Mutational analysis of a minibinder against an HTH marR-type protein

The target was an HTH marR-type domain-containing protein from Betaproteobacteria.

Target sequence: MNSLQHHHWDVSLDPHTVPVFLWLQWAHRRSLQPMQPTLARHGLSSAEFDLLATLRNAEPEHTLTPSQLLTQMLLTSGGLSKVMAQLEARGLIARLCRDDDRRIKPVRLTTDGKALIEQAMAETVANAGEWLRGALTAEERSQLIGLLMQLVHTDVTAQ

Starting binder sequence: SAREALEELKELHQKEAERLKALIKAVKENNDEDDPEVKAIIEALEEYFQQVRFWLNIIIWLISLL

Co-folded model of the target and the binder:
């Protein structure tokens, strides 16, 4: 059993410094969990989610070239080709078919792909909301926001 | 305003994603990727990159709803 909360920290440290940093990291990691049920429900890998979301966010046409996708994502060109083939087979993206002489074929989010990814992002936000409401009261959520804002706006170099 | 806060977070996540991508590239270029310790480091950095990308995409989408 990890007894982190009962450890005697080095007395030269402020007794709140280490616990605050540790719980910030723990809370951050927990806050990433709401996407997993959504990925599973829609049968999406993280790379597939990222590709669909990247296209959706490329307004107004939801269209990018493979080179533009590789610039933003962490995939090899072979890995990108595999993800695109899988999503195209599901009808979630389409290659813009120019006549035979094009060496670059943009990738466009289909109507079904846009609906799916927007639903998935909304589900993820809703899941995060349920987690927060289940863990904290409205007053506690408001207090937490204020405390986090204070931390974010305190610049160590500007002190 | 909500838009100003989201735009600031967007920029921070964009910069972090760019830094992580450059770091992962540097680690791969300066080390033996088949070394188990190097492989574990790369995998951890790649996982963190995907997390940063995930929230970046959510933030951009939230901006589009304003």
């Amino acid at each position: 059993m990890n007894s982190l909360q009962h450890h005697h920290w080095d007395v030269s440290l402020d007794p709140h410094t280490v616990p605050v940093f540790l719980w910030l990291q723990w809370a951050h990691r927990r806050s990433l969990q709401p996407m997993q049920p959504t990925l599973a429900r829609h049968g999406l890998s993280s790379a597939e989610f990222d590709l669909l979301a990247t296209l959706r966010n490329a307004e107004p046409e939801h269209t990018l070239t493979p080179s533009q996708l590789l610039t933003q994502m962490l995939l090899t060109s072979g890995g990108l080709s595999k993800v695109m083939a899988q999503l195209e087979a599901r009808g979630l993206i389409a290659r813009l078919c120019r006549d035979d002489d094009r060496r670059i074929k943009p990738v466009r989010l289909t109507t079904d792909g846009k609906a799916l990814i927007e639903q998935a992002m909304a589900e993820t936000v809703a899941n995060a909301g349920e987690w927060l409401r289940g863990a904290l009261t409205a007053e506690e959520r408001s207090q937490l926001i204020g405390l986090l804002m204070q931390l974010v706006h305190t610049d160590v170099t500007a002190q | 305003s909500a838009r100003e806060a989201l735009e600031e977070l967007k920029e921070l996540h964009q910069k972090e994603a760019e830094r992580l991508k450059a770091l992962i590239k540097a680690v791969k270029e300066n080390n033996d990727e088949d070394d188990p310790e190097v492989k574990a480091i790369i995998e951890a950095l790649e996982e963190y990159f995907q997390q940063v990308r995930f929230w970046l995409n959510i933030i951009i989408w939230l901006i589009s709803l304003l």

All structures and outcomes below were computed, and none was verified by experiment.

The first mutant, R53→F in binder helix 2, ranked lower than the starting design, which remained the reference. The arginine had formed a salt bridge with target D50, hydrogen-bonded to T54 and lain against Q72. Phenylalanine, lacking charge and hydrogen-bond donors, found no lasting partner on this polar surface.

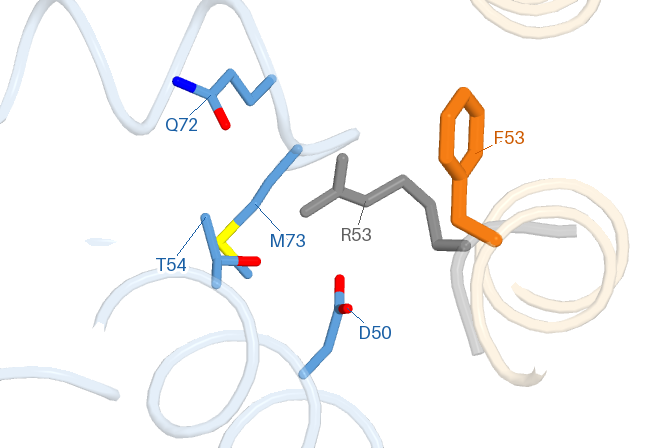
R53→F near target D50, T54, Q72 and M73, with the old side chain gray, the new one orange and target residues blue. Dashes in these pictures mark polar contacts in a single prediction; a bond that most other predictions lack is treated as absent in the text.

I60→M, further along helix 2, was predicted to be tolerated, with no clear gain, and was not kept. Both side chains rested against target N57, so the more flexible methionine apparently added little.

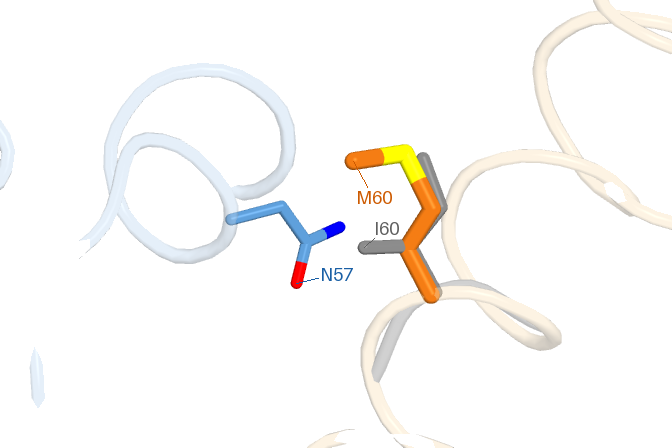
I60→M beside target N57.

R53→E was expected to hurt. The charge reversal replaced the salt bridge with a probably repulsive pairing of glutamate and target D50, and the contacts with target T54 and Q72 disappeared.

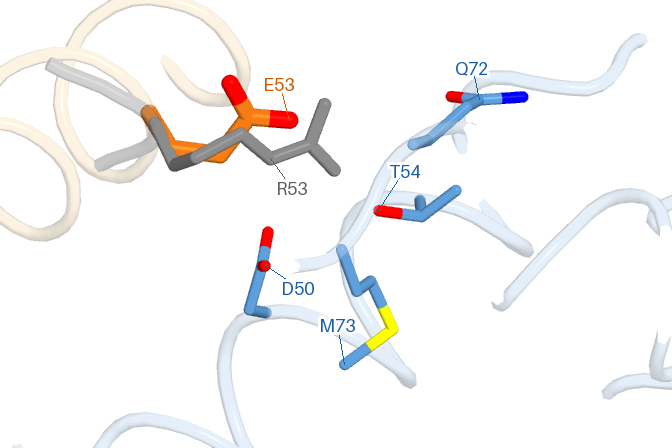
R53→E with target D50, T54, Q72 and M73.

The helix 2 double mutant N57→I and W61→Y was predicted to bind worse. Isoleucine kept the backbone hydrogen bond to target N57 but could not reproduce asparagine's side-chain bonds to target D50 and N57. Tyrosine stayed against target R56 and M121 while exchanging A122 for E118. The two effects could not be separated.

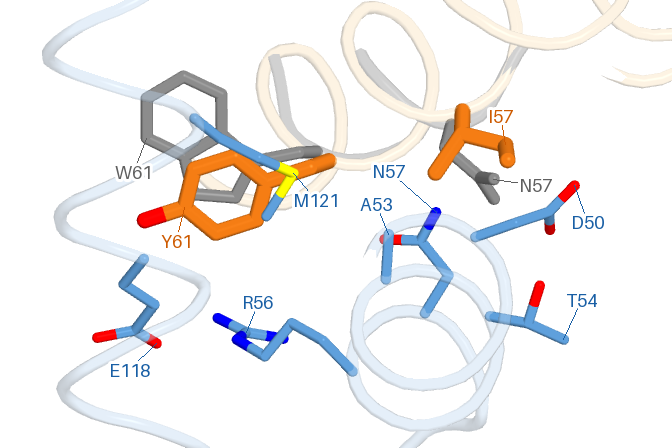
N57→I and W61→Y among target D50, A53, R56, N57, E118 and M121.

In helix 1, K21→W was predicted to be damaging. Lysine had hydrogen-bonded to the backbone of target L70, T71 and M73, where a helix gives way to a loop, whereas tryptophan leaned on target L74. An amino group probably suited the exposed carbonyls there better than a bulky ring did.

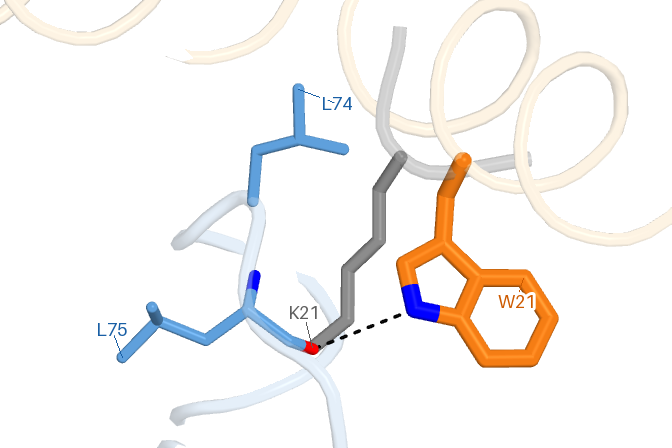
K21→W near target L74 and L75, with the old binder laid onto the new pose.

Combining K21→R with R53→D gave a mutant expected to be a weaker binder. Binder R21 bonded to the backbone of target Q72 in place of lysine's partners, while binder D53 brought a negative charge close to target D50. Either change could have contributed.

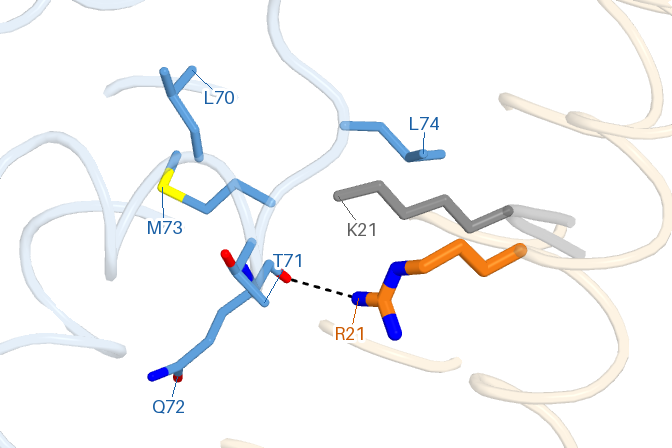
K21→R alongside target L70, T71, Q72, M73 and L74.

Q50→H in helix 2 ranked higher and became the reference. Glutamine had only grazed target D50 and L74, whereas histidine settled against target S46, suggesting that the compact ring fitted this site more closely. Elsewhere, binder E8 gained a hydrogen bond to target H153.

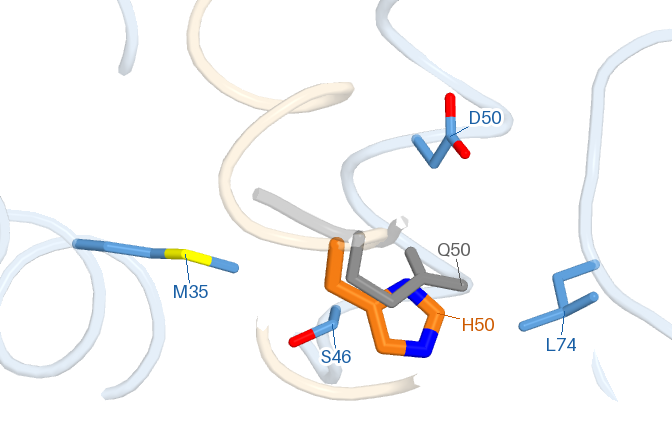
Q50→H with target M35, S46, D50 and L74.

Together, Q51→M and I58→F in helix 2 were predicted to be severely damaging. Binder position 51 kept target L32 but traded M35 for R29, and position 58 moved from target M121 and T124 to V125. Binder H50 also lost target S46. The phenylalanine may have fitted poorly, although its effect was not isolated.

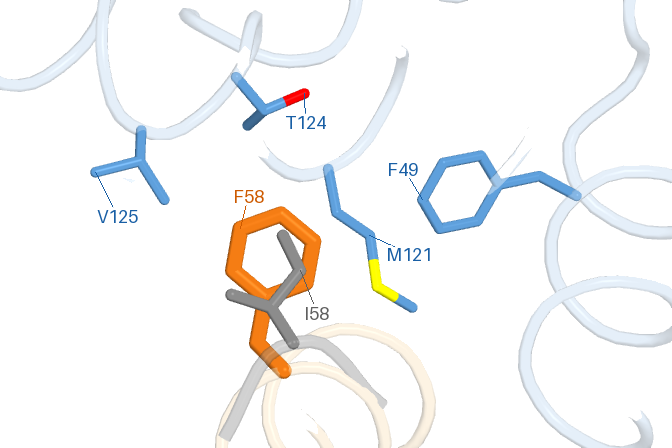
I58→F near target F49, M121, T124 and V125.

The mutant carrying I24→L in helix 1 and F54→L in helix 2 ranked below the reference. Binder L24 still touched target L74. Binder L54 retained target M35 and F49 but no longer reached T124, so it may have underfilled this largely hydrophobic site. Neither mutation was tested alone.

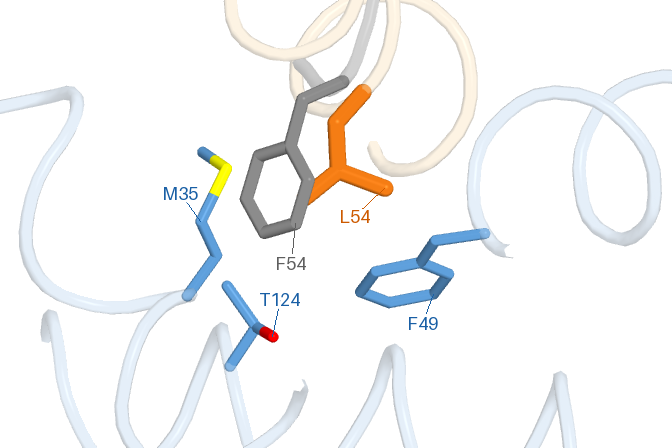
F54→L among target M35, F49 and T124.

A5→I, near the start of helix 1, was predicted to be advantageous and was carried forward. Alanine had made no persistent contact, but the larger isoleucine reached target M149, plausibly extending the hydrophobic interface. Binder F54 also picked up target T38.

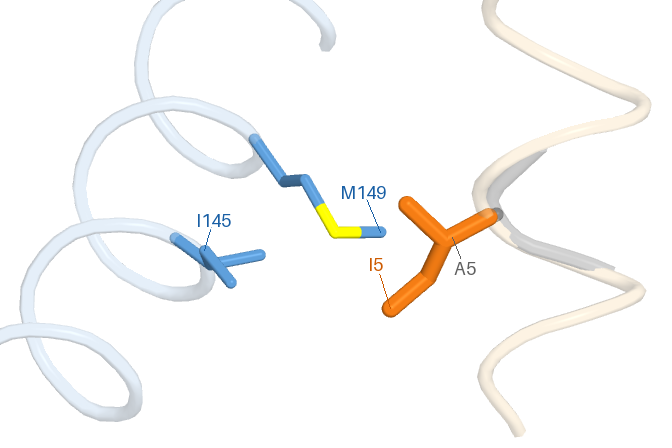
A5→I beside target I145 and M149.

The reversion H50→Q was expected to hurt substantially. Glutamine only brushed target S46, and nearby binder residues Q51, F54 and W55 lost contact with target M35, T38 and P34, respectively. This supported the earlier result and suggested that histidine helped seat this stretch of helix 2.

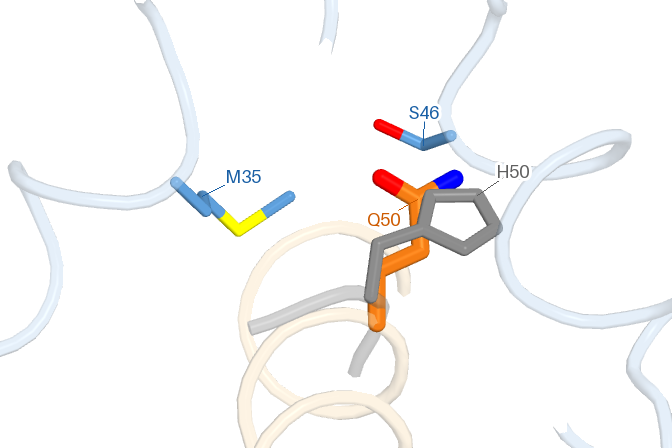
H50→Q with target M35 and S46.

S64→Y, near the end of helix 2, ranked far lower. Serine's hydrogen bond to target R56 gave way to tyrosine contacts with target N57 and E59, including a bond to the N57 backbone. Meanwhile, binder I5 and E8 lost target M149 and H153, perhaps because accommodating the large ring shifted the binder.

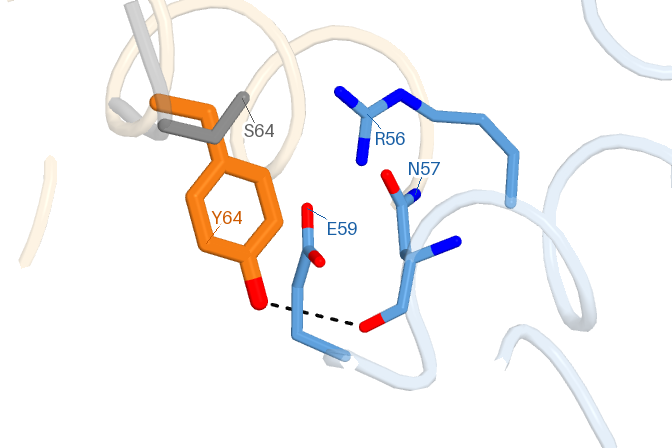
S64→Y near target R56, N57 and E59.

With F49→A and I60→M in helix 2, the design was predicted to bind much worse. The two positions still touched target L74 and N57, respectively, but binder I5 and E8 again lost their partners. Because I60→M alone had been tolerated in an earlier reference, removal of the aromatic ring was the likelier cause.

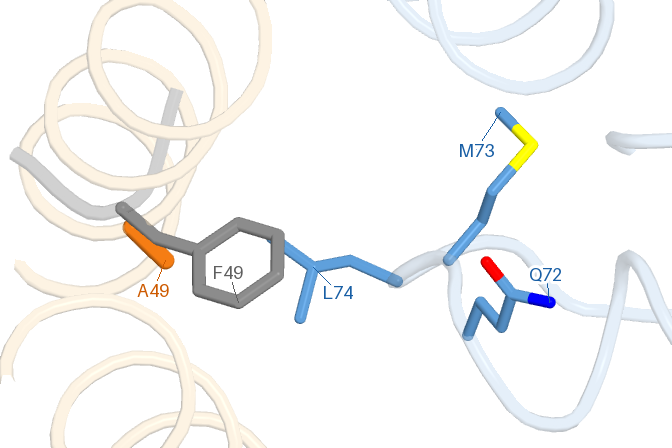
F49→A alongside target Q72, M73 and L74.

The helix 1 pair A26→E and V27→I was expected to help, and both entered the reference. Neither position made a sustained contact with the target before or after, so the contacts did not explain the gain, and neither mutation could be credited individually.

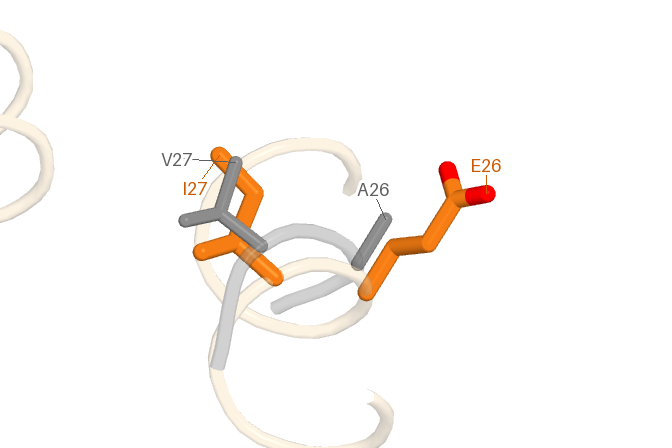
A26→E and V27→I, with no target residue close enough to be drawn.

I58→L yielded what was expected to be a much weaker binder. Isoleucine had nestled against target M121 and T124, whereas leucine only skimmed M121 and V125, and the contacts of binder I5 and E8 were lost. As the mutant containing F58 had also fared poorly, the site probably depended on isoleucine's β-branched shape as well as its hydrophobicity.

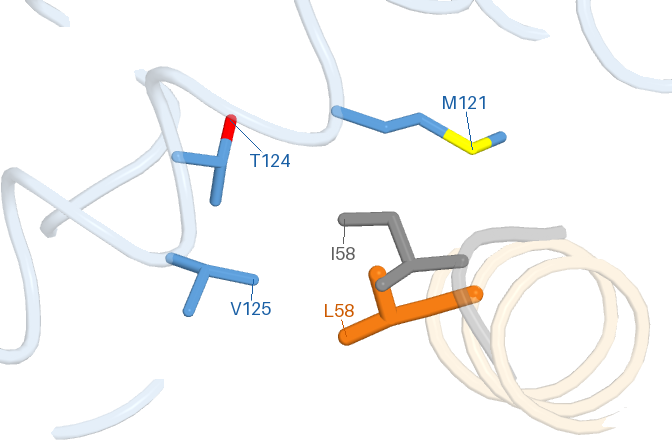
I58→L with target M121, T124 and V125.

The F49→L mutant ranked lower. Leucine maintained contact with target L74, but binder K21 exchanged its bonds to the backbone of target L70 and M73 for bonding to Q72. Taken with the alanine mutant, this suggested that phenylalanine's bulk helped position the binder against the target loop.

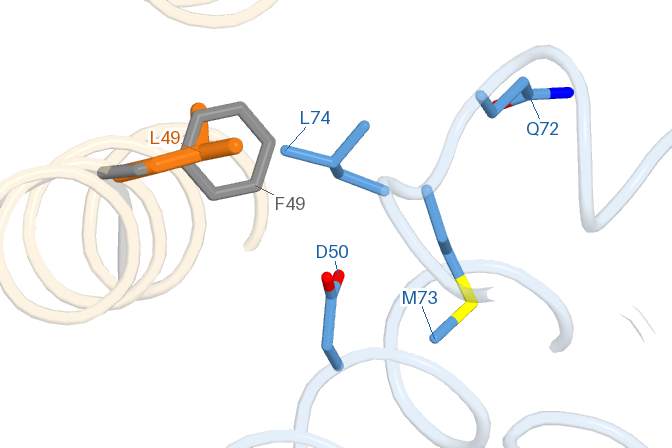
F49→L near target D50, Q72, M73 and L74.

Pairing R53→L with F54→L was predicted to be highly damaging. Binder L53 touched target D50 but offered neither the salt bridge nor the bond to T54, and binder L54 lost target T38 and T124. Both changes echoed earlier unfavorable mutants, though their shares of the loss were unresolved.

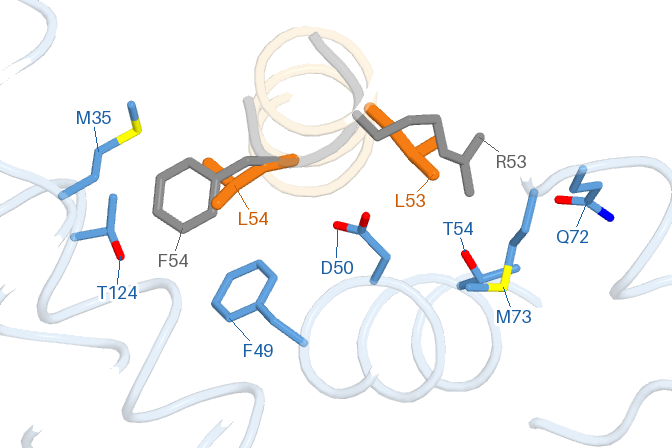
R53→L and F54→L among target M35, F49, D50, T54, Q72 and T124.

R53→T was predicted to bind far worse. Threonine hydrogen-bonded to target D50 but did not engage T54 or Q72, and binder N57 lost its own bond to target D50. A short, neutral donor apparently could not replace arginine's reach and positive charge, a combination that every substitute at this position lacked.

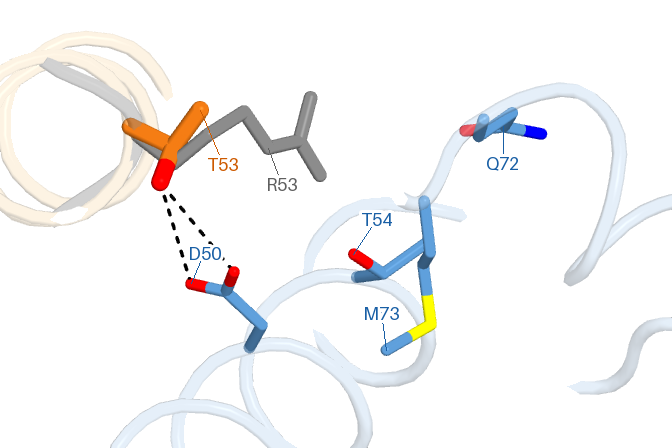
R53→T with target D50, T54, Q72 and M73.

The best design carried A5→I, A26→E, V27→I and Q50→H. It ranked far higher than the starting design, and its interface was predicted with confidence.

Final binder sequence: SAREILEELKELHQKEAERLKALIKEIKENNDEDDPEVKAIIEALEEYFHQVRFWLNIIIWLISLL

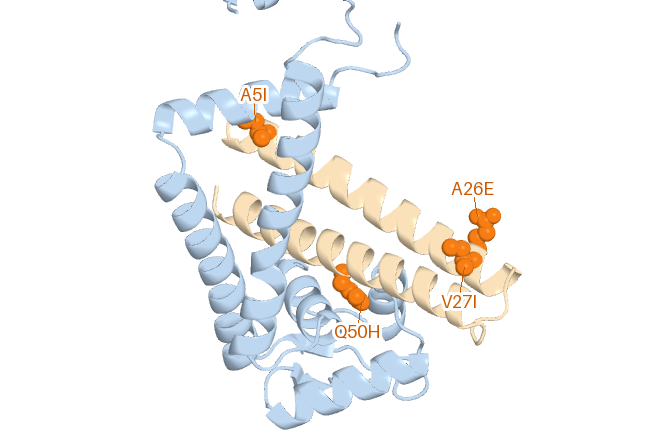
The final complex, with the target pale blue, the binder pale orange and side chains that differ from the start as orange spheres.

Overall, the predictions favored a binder whose helix 2 matched both polar and hydrophobic surfaces of the target. On the polar side, they favored a long, positive R53 against target D50 and T54, a histidine at position 50 against target S46, and a small S64 bonded to target R56. On the hydrophobic side, they favored β-branched I58 against target M121 and T124, and an aromatic binder F49 beside target L74. Polar Q51 and N57 and aromatic F54 and W61 on the binder also appeared worth keeping, although that evidence came only from double mutants.

In helix 1, the predictions favored lysine at position 21 for the target backbone at L70, T71 and M73, and hydrophobic I5 reaching target M149. Binder E26 and I27 were favored as a pair, for no evident structural reason. The changes to avoid, by the same predictions, were acidic or neutral residues at binder position 53, large rings at 21 and 64, smaller side chains at 49, and even the conservative exchange to leucine at 58.